The target is the mRNA interferase RelE/StbE from Bacillales.

Target sequence: MKTLEDLQKIIIEKYGVELKFTEEVKKDLKAVNKGKRQSILLEILRRAKNGPLFKPDGVAESLHGSLTGFAKIKSKSLNVRIIYRPVNDVPIRMEIIAIGPRDKRKAYKLAMERLDRFFAEMDD

Starting nanobody, numbered sequentially like the target: QVQLQESGGGLVQAGGSLRLSCAASGSIFGFRVMGWYRQAPGKEREFVAGISLGGSTNYADSVKGRFTISRDNAKNTVYLQMNSLKPEDTAVYYCAVSLVDLGRGRWYRESEYDYWGQGTQVTVSS

Modelled complex:
């Protein structure tokens, strides 16, 4: 998907952040119309610019429970939540696990269902 | 690849007008903030004006009332209408863009702008 590749290139070049997507997230993005997809990707870009790590090194706050170590980006206007793992490495990484409805219960359930595959894809 | 191309610079007599344009391309996300900086010989580059995608504007005090920034979102082009030009306005004018919105106070920081044009010379003769 050229749009994702373009975003990844911009984010690493301008902000020093490596953006990664699971195959399930790529399908999430293909399932939305082009305009919504571009707006979702802009939200990811904004987080990368503002600092994707947990406070005080970035702007993120950790989720709780089985999603401890993950962060969220929520957008009221787009009606979505984006769930990712920030990794403080060189380069800094943003590893997206789920893009789901703004309803936190549904978005978090989606991320929890994907944890095993997420770690298999990201830690390989 | 993001590319910025300025045009509209030149030589003009004091009291005259010029209109600068900057066409931006190569970002699938568009450009959330577009603006103009200028650099006179021997001086630091300084903020002139900026405009958000939604039409909010900021101006340096030295140009308020004389310069008007506008943008055409369909063309990804920003314009700077410069009226009542003074010799002190002589500088190389640079187009600059941010891919994301900028909060209060960040508009004046060069480091907040992701891409820059090559510049266009404006010379105001007395």
């Amino acid at each position: 998907m050229k749009t994702l590749e373009d975003l990844q290139k911009i984010i690493i070049e301008k902000y020093g952040v490596e953006l990664k997507f699971t195959e399930e997230v790529k399908k999430d993005l293909k399932a939305v119309n082009k305009g919504k997809r571009q707006s979702i990707l802009l939200e990811i870009l904004r987080r990368a610019k503002n600092g994707p790590l947990f406070k005080p090194d970035g702007v993120a706050e950790s989720l709780h429970g089985s999603l401890t170590g993950f962060a969220k980006i929520k957008s009221k206007s787009l009606n979505v939540r984006i769930i990712y793992r920030p990794v403080n490495d060189v380069p800094i990484r943003m590893e997206i696990i789920a893009i789901g409805p703004r309803d936190k219960r549904k978005a978090y359930k989606l991320a929890m269902e994907r944890l095993d595959r997420f770690f298999a894809e990201m830690d390989d | 690849q993001v590319q910025l191309q300025e045009s509209g610079g030149g030589l003009v007599q004091a009291g005259g007008s010029l209109r600068l344009s900057c066409a931006a391309s190569g970002s699938i996300f568009g450009f959330r903030v577009m603006g103009w900086y200028r650099q006179a010989p021997g001086k630091e580059r300084e903020f002139v004006a900026g405009i958000s995608l939604g039409g909010s504007t900021n101006y340096a005090d030295s140009v308020k009332g004389r310069f008007t920034i506008s943008r055409d979102n369909a063309k990804n082009t920003v314009y700077l209408q410069m009226n009542s030009l003074k010799p002190e306005d002589t500088a190389v004018y640079y187009c600059a863009v941010s891919l994301v919105d900028l909060g209060r106070g960040r508009w004046y920081r060069e480091s907040e702008y992701d891409y820059w044009g090559q510049g266009t010379q404006v010379t105001v003769s007395s």

Every structure and effect on binding described here comes from computation, not from experiment.

The first step is R32W, in the binder's CDR1. The starting design has no reliable pose, so we cannot say what R32 touches. Incorporating R32W is predicted to boost affinity, and this becomes the running best. W32 packs against the target's L42. It likely helps both to cover that leucine and to remove a positive charge from a binder facing lysines and arginine.

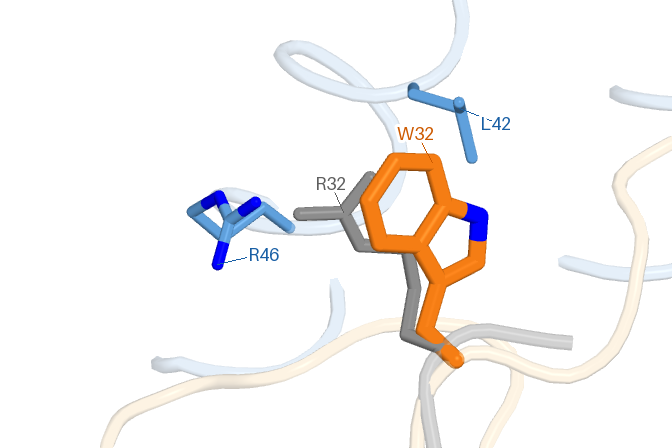
R32W near target L42 and R46, with the old side chain gray, the new one orange and target residues blue. The close-ups each come from a single predicted structure, whose polar contacts are dashed; the text counts only contacts that most of the models share.

Next come S98T and L99R in CDR3, where S98 hydrogen-bonds to target K49 and L99 rests on target L45. Predicted binding after this pair is sharply reduced, and the pose becomes uncertain. An arginine against leucine, with lysines nearby, is the obvious suspect, but the branched threonine could also be responsible.

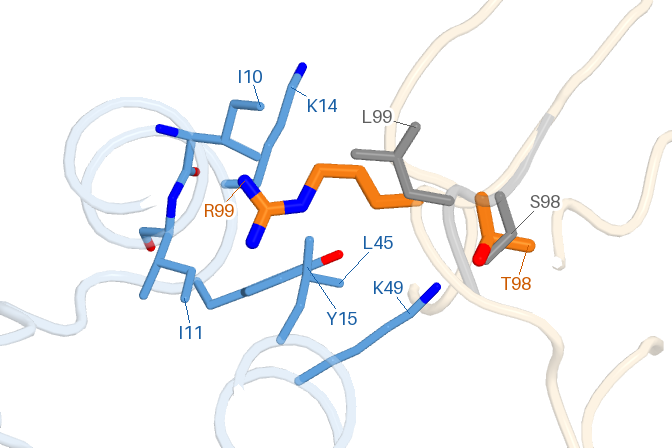
S98T and L99R, laid onto the earlier pose, with target residues including L45 and K49.

Now we look at V100F and L102R. V100 packs against target R46 and K49, while L102 only grazes K49. The predicted call is much weaker binding, with no dependable pose. Phenylalanine may crowd the valine's site, or the arginine may be repelled by K49.

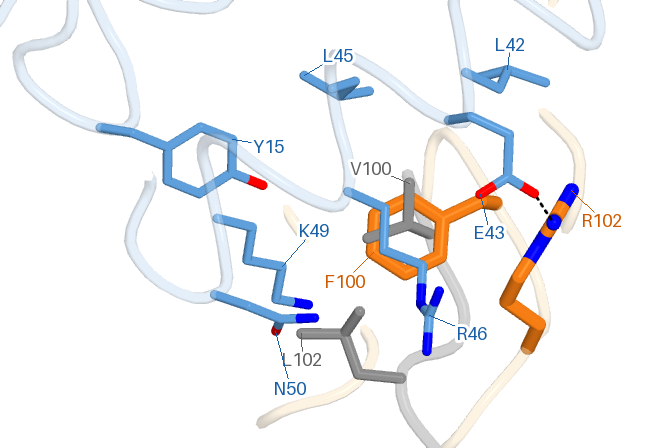
V100F and L102R, with target residues including L42, R46 and K49.

S98W and Y115L change the serine bonded to target K49 and a CDR3 tyrosine lying against target K14. Incorporating them is expected to cut affinity severely. The model no longer places the binder with confidence. Both a small hydroxyl side chain and an aromatic ring are given up, and either loss could matter.

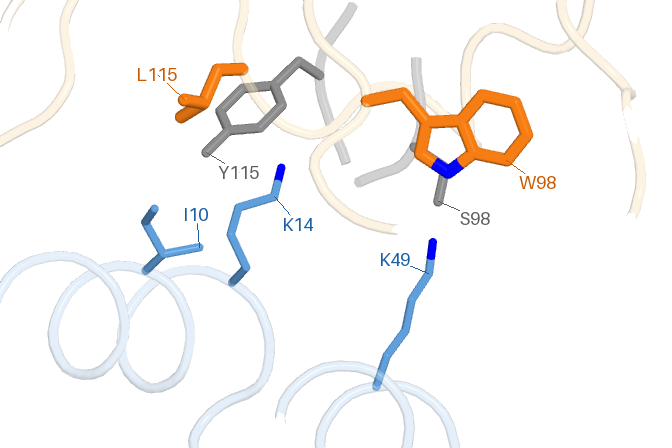
S98W and Y115L, with target I10, K14 and K49.

The next step pairs D101N with Y115H. D101 just brushes target R46, and Y115 is still against K14. Modelled binding afterwards is far weaker, without a settled pose. Asparagine removes a negative charge near an arginine and histidine offers a smaller, more polar ring, but their effects cannot be separated.

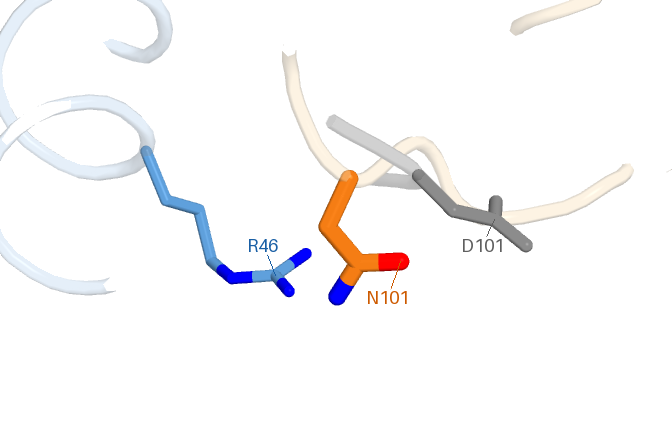
D101N, laid onto the earlier pose, beside target R46.

With S98E and Y115I we return to the binder's contacts with K49 and K14. The prediction is reduced binding, again with an uncertain pose. Glutamate might seem a natural partner for K49, yet any benefit is outweighed, perhaps by its length or by the loss of the tyrosine.

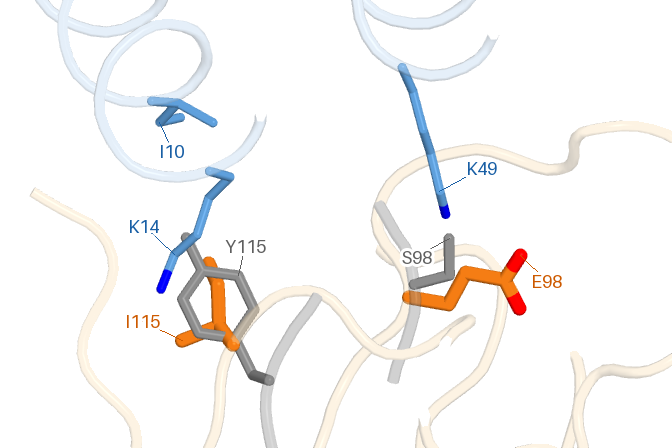
S98E and Y115I, with target I10, K14 and K49.

V100M and Y115F alter the valine against target R46 and K49 and the tyrosine against K14. Incorporating the pair is predicted to lower affinity greatly, and no trustworthy pose emerges. Methionine may fit less well than compact valine, or the tyrosine hydroxyl may matter. The running best still carries R32W alone.

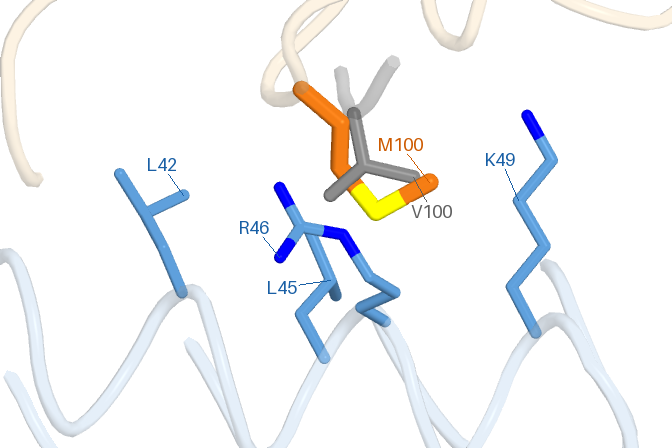
V100M, with target L42, L45, R46 and K49.

Then comes D114E in CDR3. D114 forms a salt bridge with target K49 and a backbone hydrogen bond to K14, and it both packs on and hydrogen-bonds to Y15. Computed binding after D114E is improved, and the mutation joins the running best. E114 keeps all those interactions and adds packing against K14, while the binder's E112 gains its own salt bridge to K49. The extra methylene probably lets the loop settle more closely around these lysines.

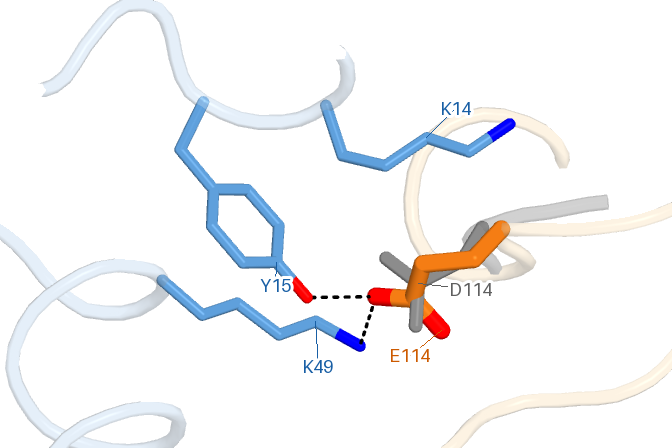
D114E, with target K14, Y15 and K49.

We turn to L99I, at the leucine resting on target L45. The predicted call is weaker binding, so leucine stays. I99 still packs on L45, and the contacts alone do not explain the loss. Branching next to the backbone may suit the loop less well.

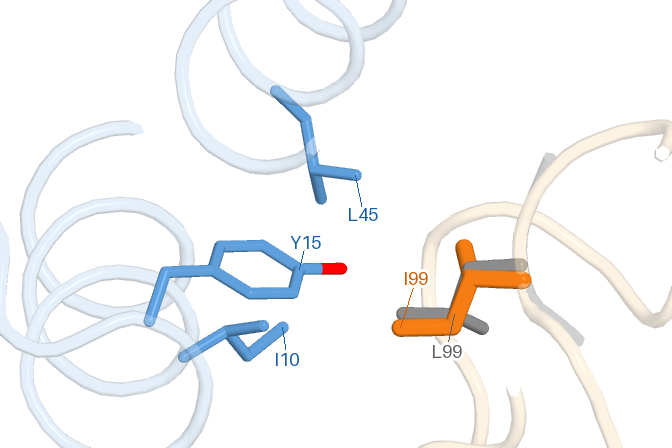
L99I, with target I10, Y15 and L45.

G54D in CDR2 and Y108E in CDR3 replace two residues with no persistent target contact. Incorporating them is predicted to boost affinity greatly, and both enter the running best. Neither new residue makes a steady contact either. Added negative charge may draw the binder toward the target's basic patch, or the loops may be better organized, but we cannot credit either mutation individually.

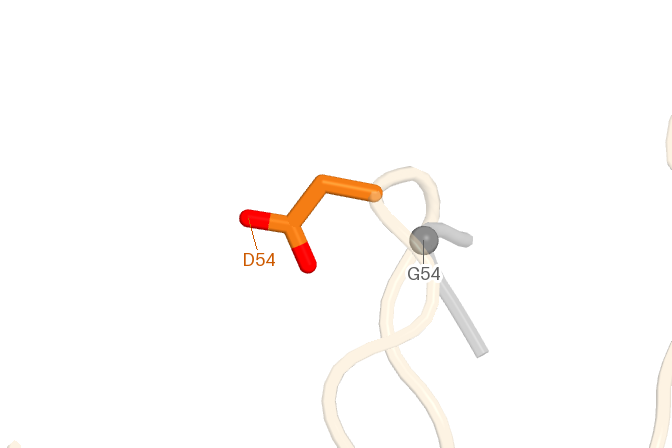
G54D, with no target residue close enough to be drawn.

On that background, W32Q and L99I change the residues packed against target L42 and L45. Predicted binding is essentially unchanged, and neither is kept. Q32 only skims L42 and R46, while I99 stays on L45. The binder's F29 loses its L45 contact, D101 trades what is by now a salt bridge with R46 for a backbone hydrogen bond, and R106 no longer sits close to the like-charged K49. These gains and losses may roughly cancel.

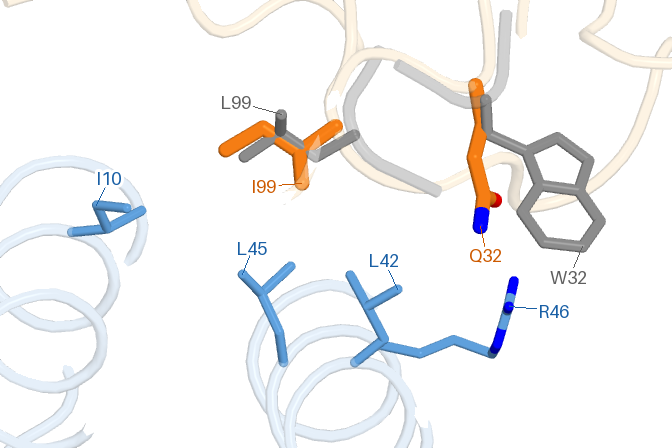
W32Q and L99I, with target I10, L42, L45 and R46.

Here we look at L99I by itself in the current running best, where L99 still lies on target L45. The prediction is reduced binding. I99 keeps that contact, and V100 gains packing on L45 and a backbone hydrogen bond to K49. R106 and D101 change as in the previous step, so the lost salt bridge may be part of the cost. The comparison suggests that W32Q offsets L99I, and that position 32 need not be aromatic.

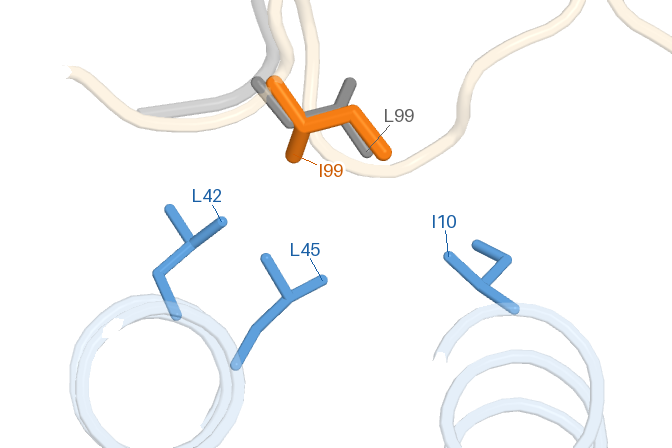
L99I, with target I10, L42 and L45.

W32Y and E114H replace the tryptophan on target L42 and the glutamate engaging K14, Y15 and K49. Incorporating both is expected to reduce affinity drastically, and confidence in the pose is lost. Since position 32 has accepted glutamine, removing the acid at 114 is the likelier cause, though this step does not isolate it.

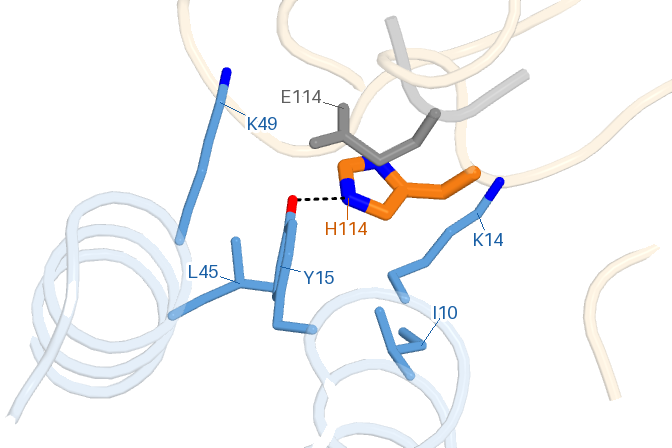
E114H, with target residues including K14, Y15 and K49.

D101W changes the aspartate that forms a salt bridge with target R46. Modelled binding after D101W is much reduced. The tryptophan does pack on R46, but that appears to be a poor substitute for a complementary charge.

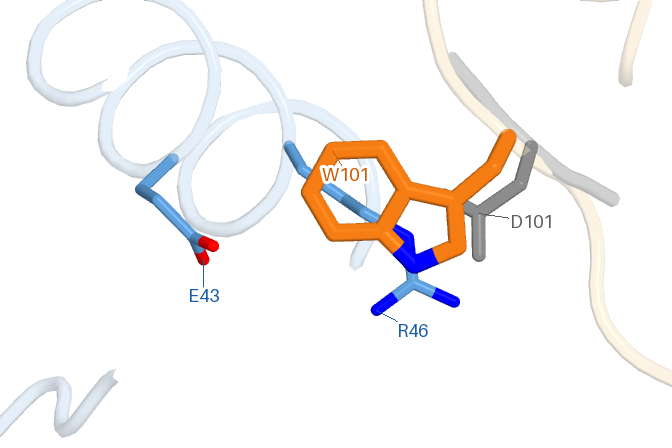
D101W, with target E43 and R46.

Now take R106Y in CDR3. R106 hydrogen-bonds to target N50 and sits near the like-charged K49. The predicted call is a large loss of binding. Y106 scarcely reaches N50, and D101 loses its salt bridge with R46, although D101 gains a backbone hydrogen bond there and V100 gains contacts with L45 and K49. The arginine's hydrogen bond, and perhaps its influence on loop shape, seem to outweigh the repulsion.

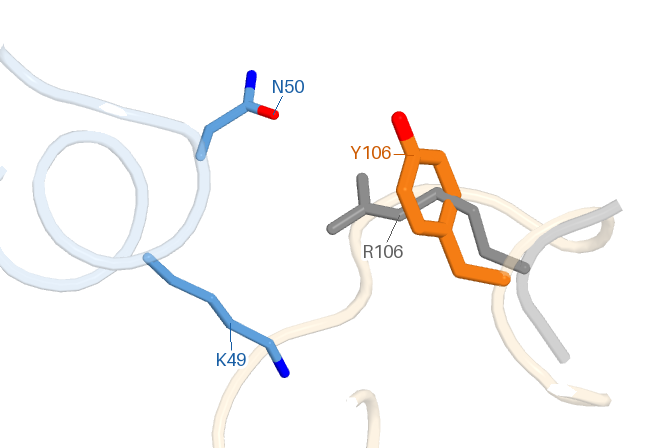
R106Y, with target K49 and N50.

The best design overall carries R32W, G54D, Y108E and D114E. It has a confidently modelled interface and is predicted to bind far better than the start.

Its sequence is: QVQLQESGGGLVQAGGSLRLSCAASGSIFGFWVMGWYRQAPGKEREFVAGISLDGSTNYADSVKGRFTISRDNAKNTVYLQMNSLKPEDTAVYYCAVSLVDLGRGRWERESEYEYWGQGTQVTVSS

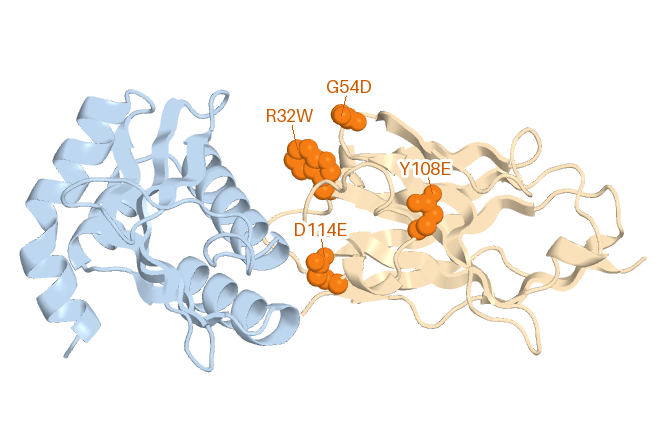
The whole final complex, with the target pale blue, the binder pale orange and side chains that differ from the start as orange spheres.

On this helical face, the predictions favor hydrophobic packing combined with well-placed acids. The binder's F29 covers target L7, I10, L41, L42 and L45, and I28 meets T3 and Q38, though neither was varied. Position 32, beside L42, does better with tryptophan than arginine, and glutamine also seems acceptable. Position 99 prefers leucine to isoleucine against L45, and V100 lies against L42, R46 and K49.

For the target's basic residues, the models favor aspartate at binder position 101 facing R46, and glutamate at 114 spanning K14, Y15 and K49, supported by E112. The acidic pair at 54 and 108 helps without steady contact. S98, V100 and Y115 are best retained, with the caveat that they were only changed in pairs. The predictions argue against adding arginines or bulk at 98 to 102 and against giving up the contacting acids. They also argue for keeping R106, whose bond to N50 appears worth having despite the positive charge nearby.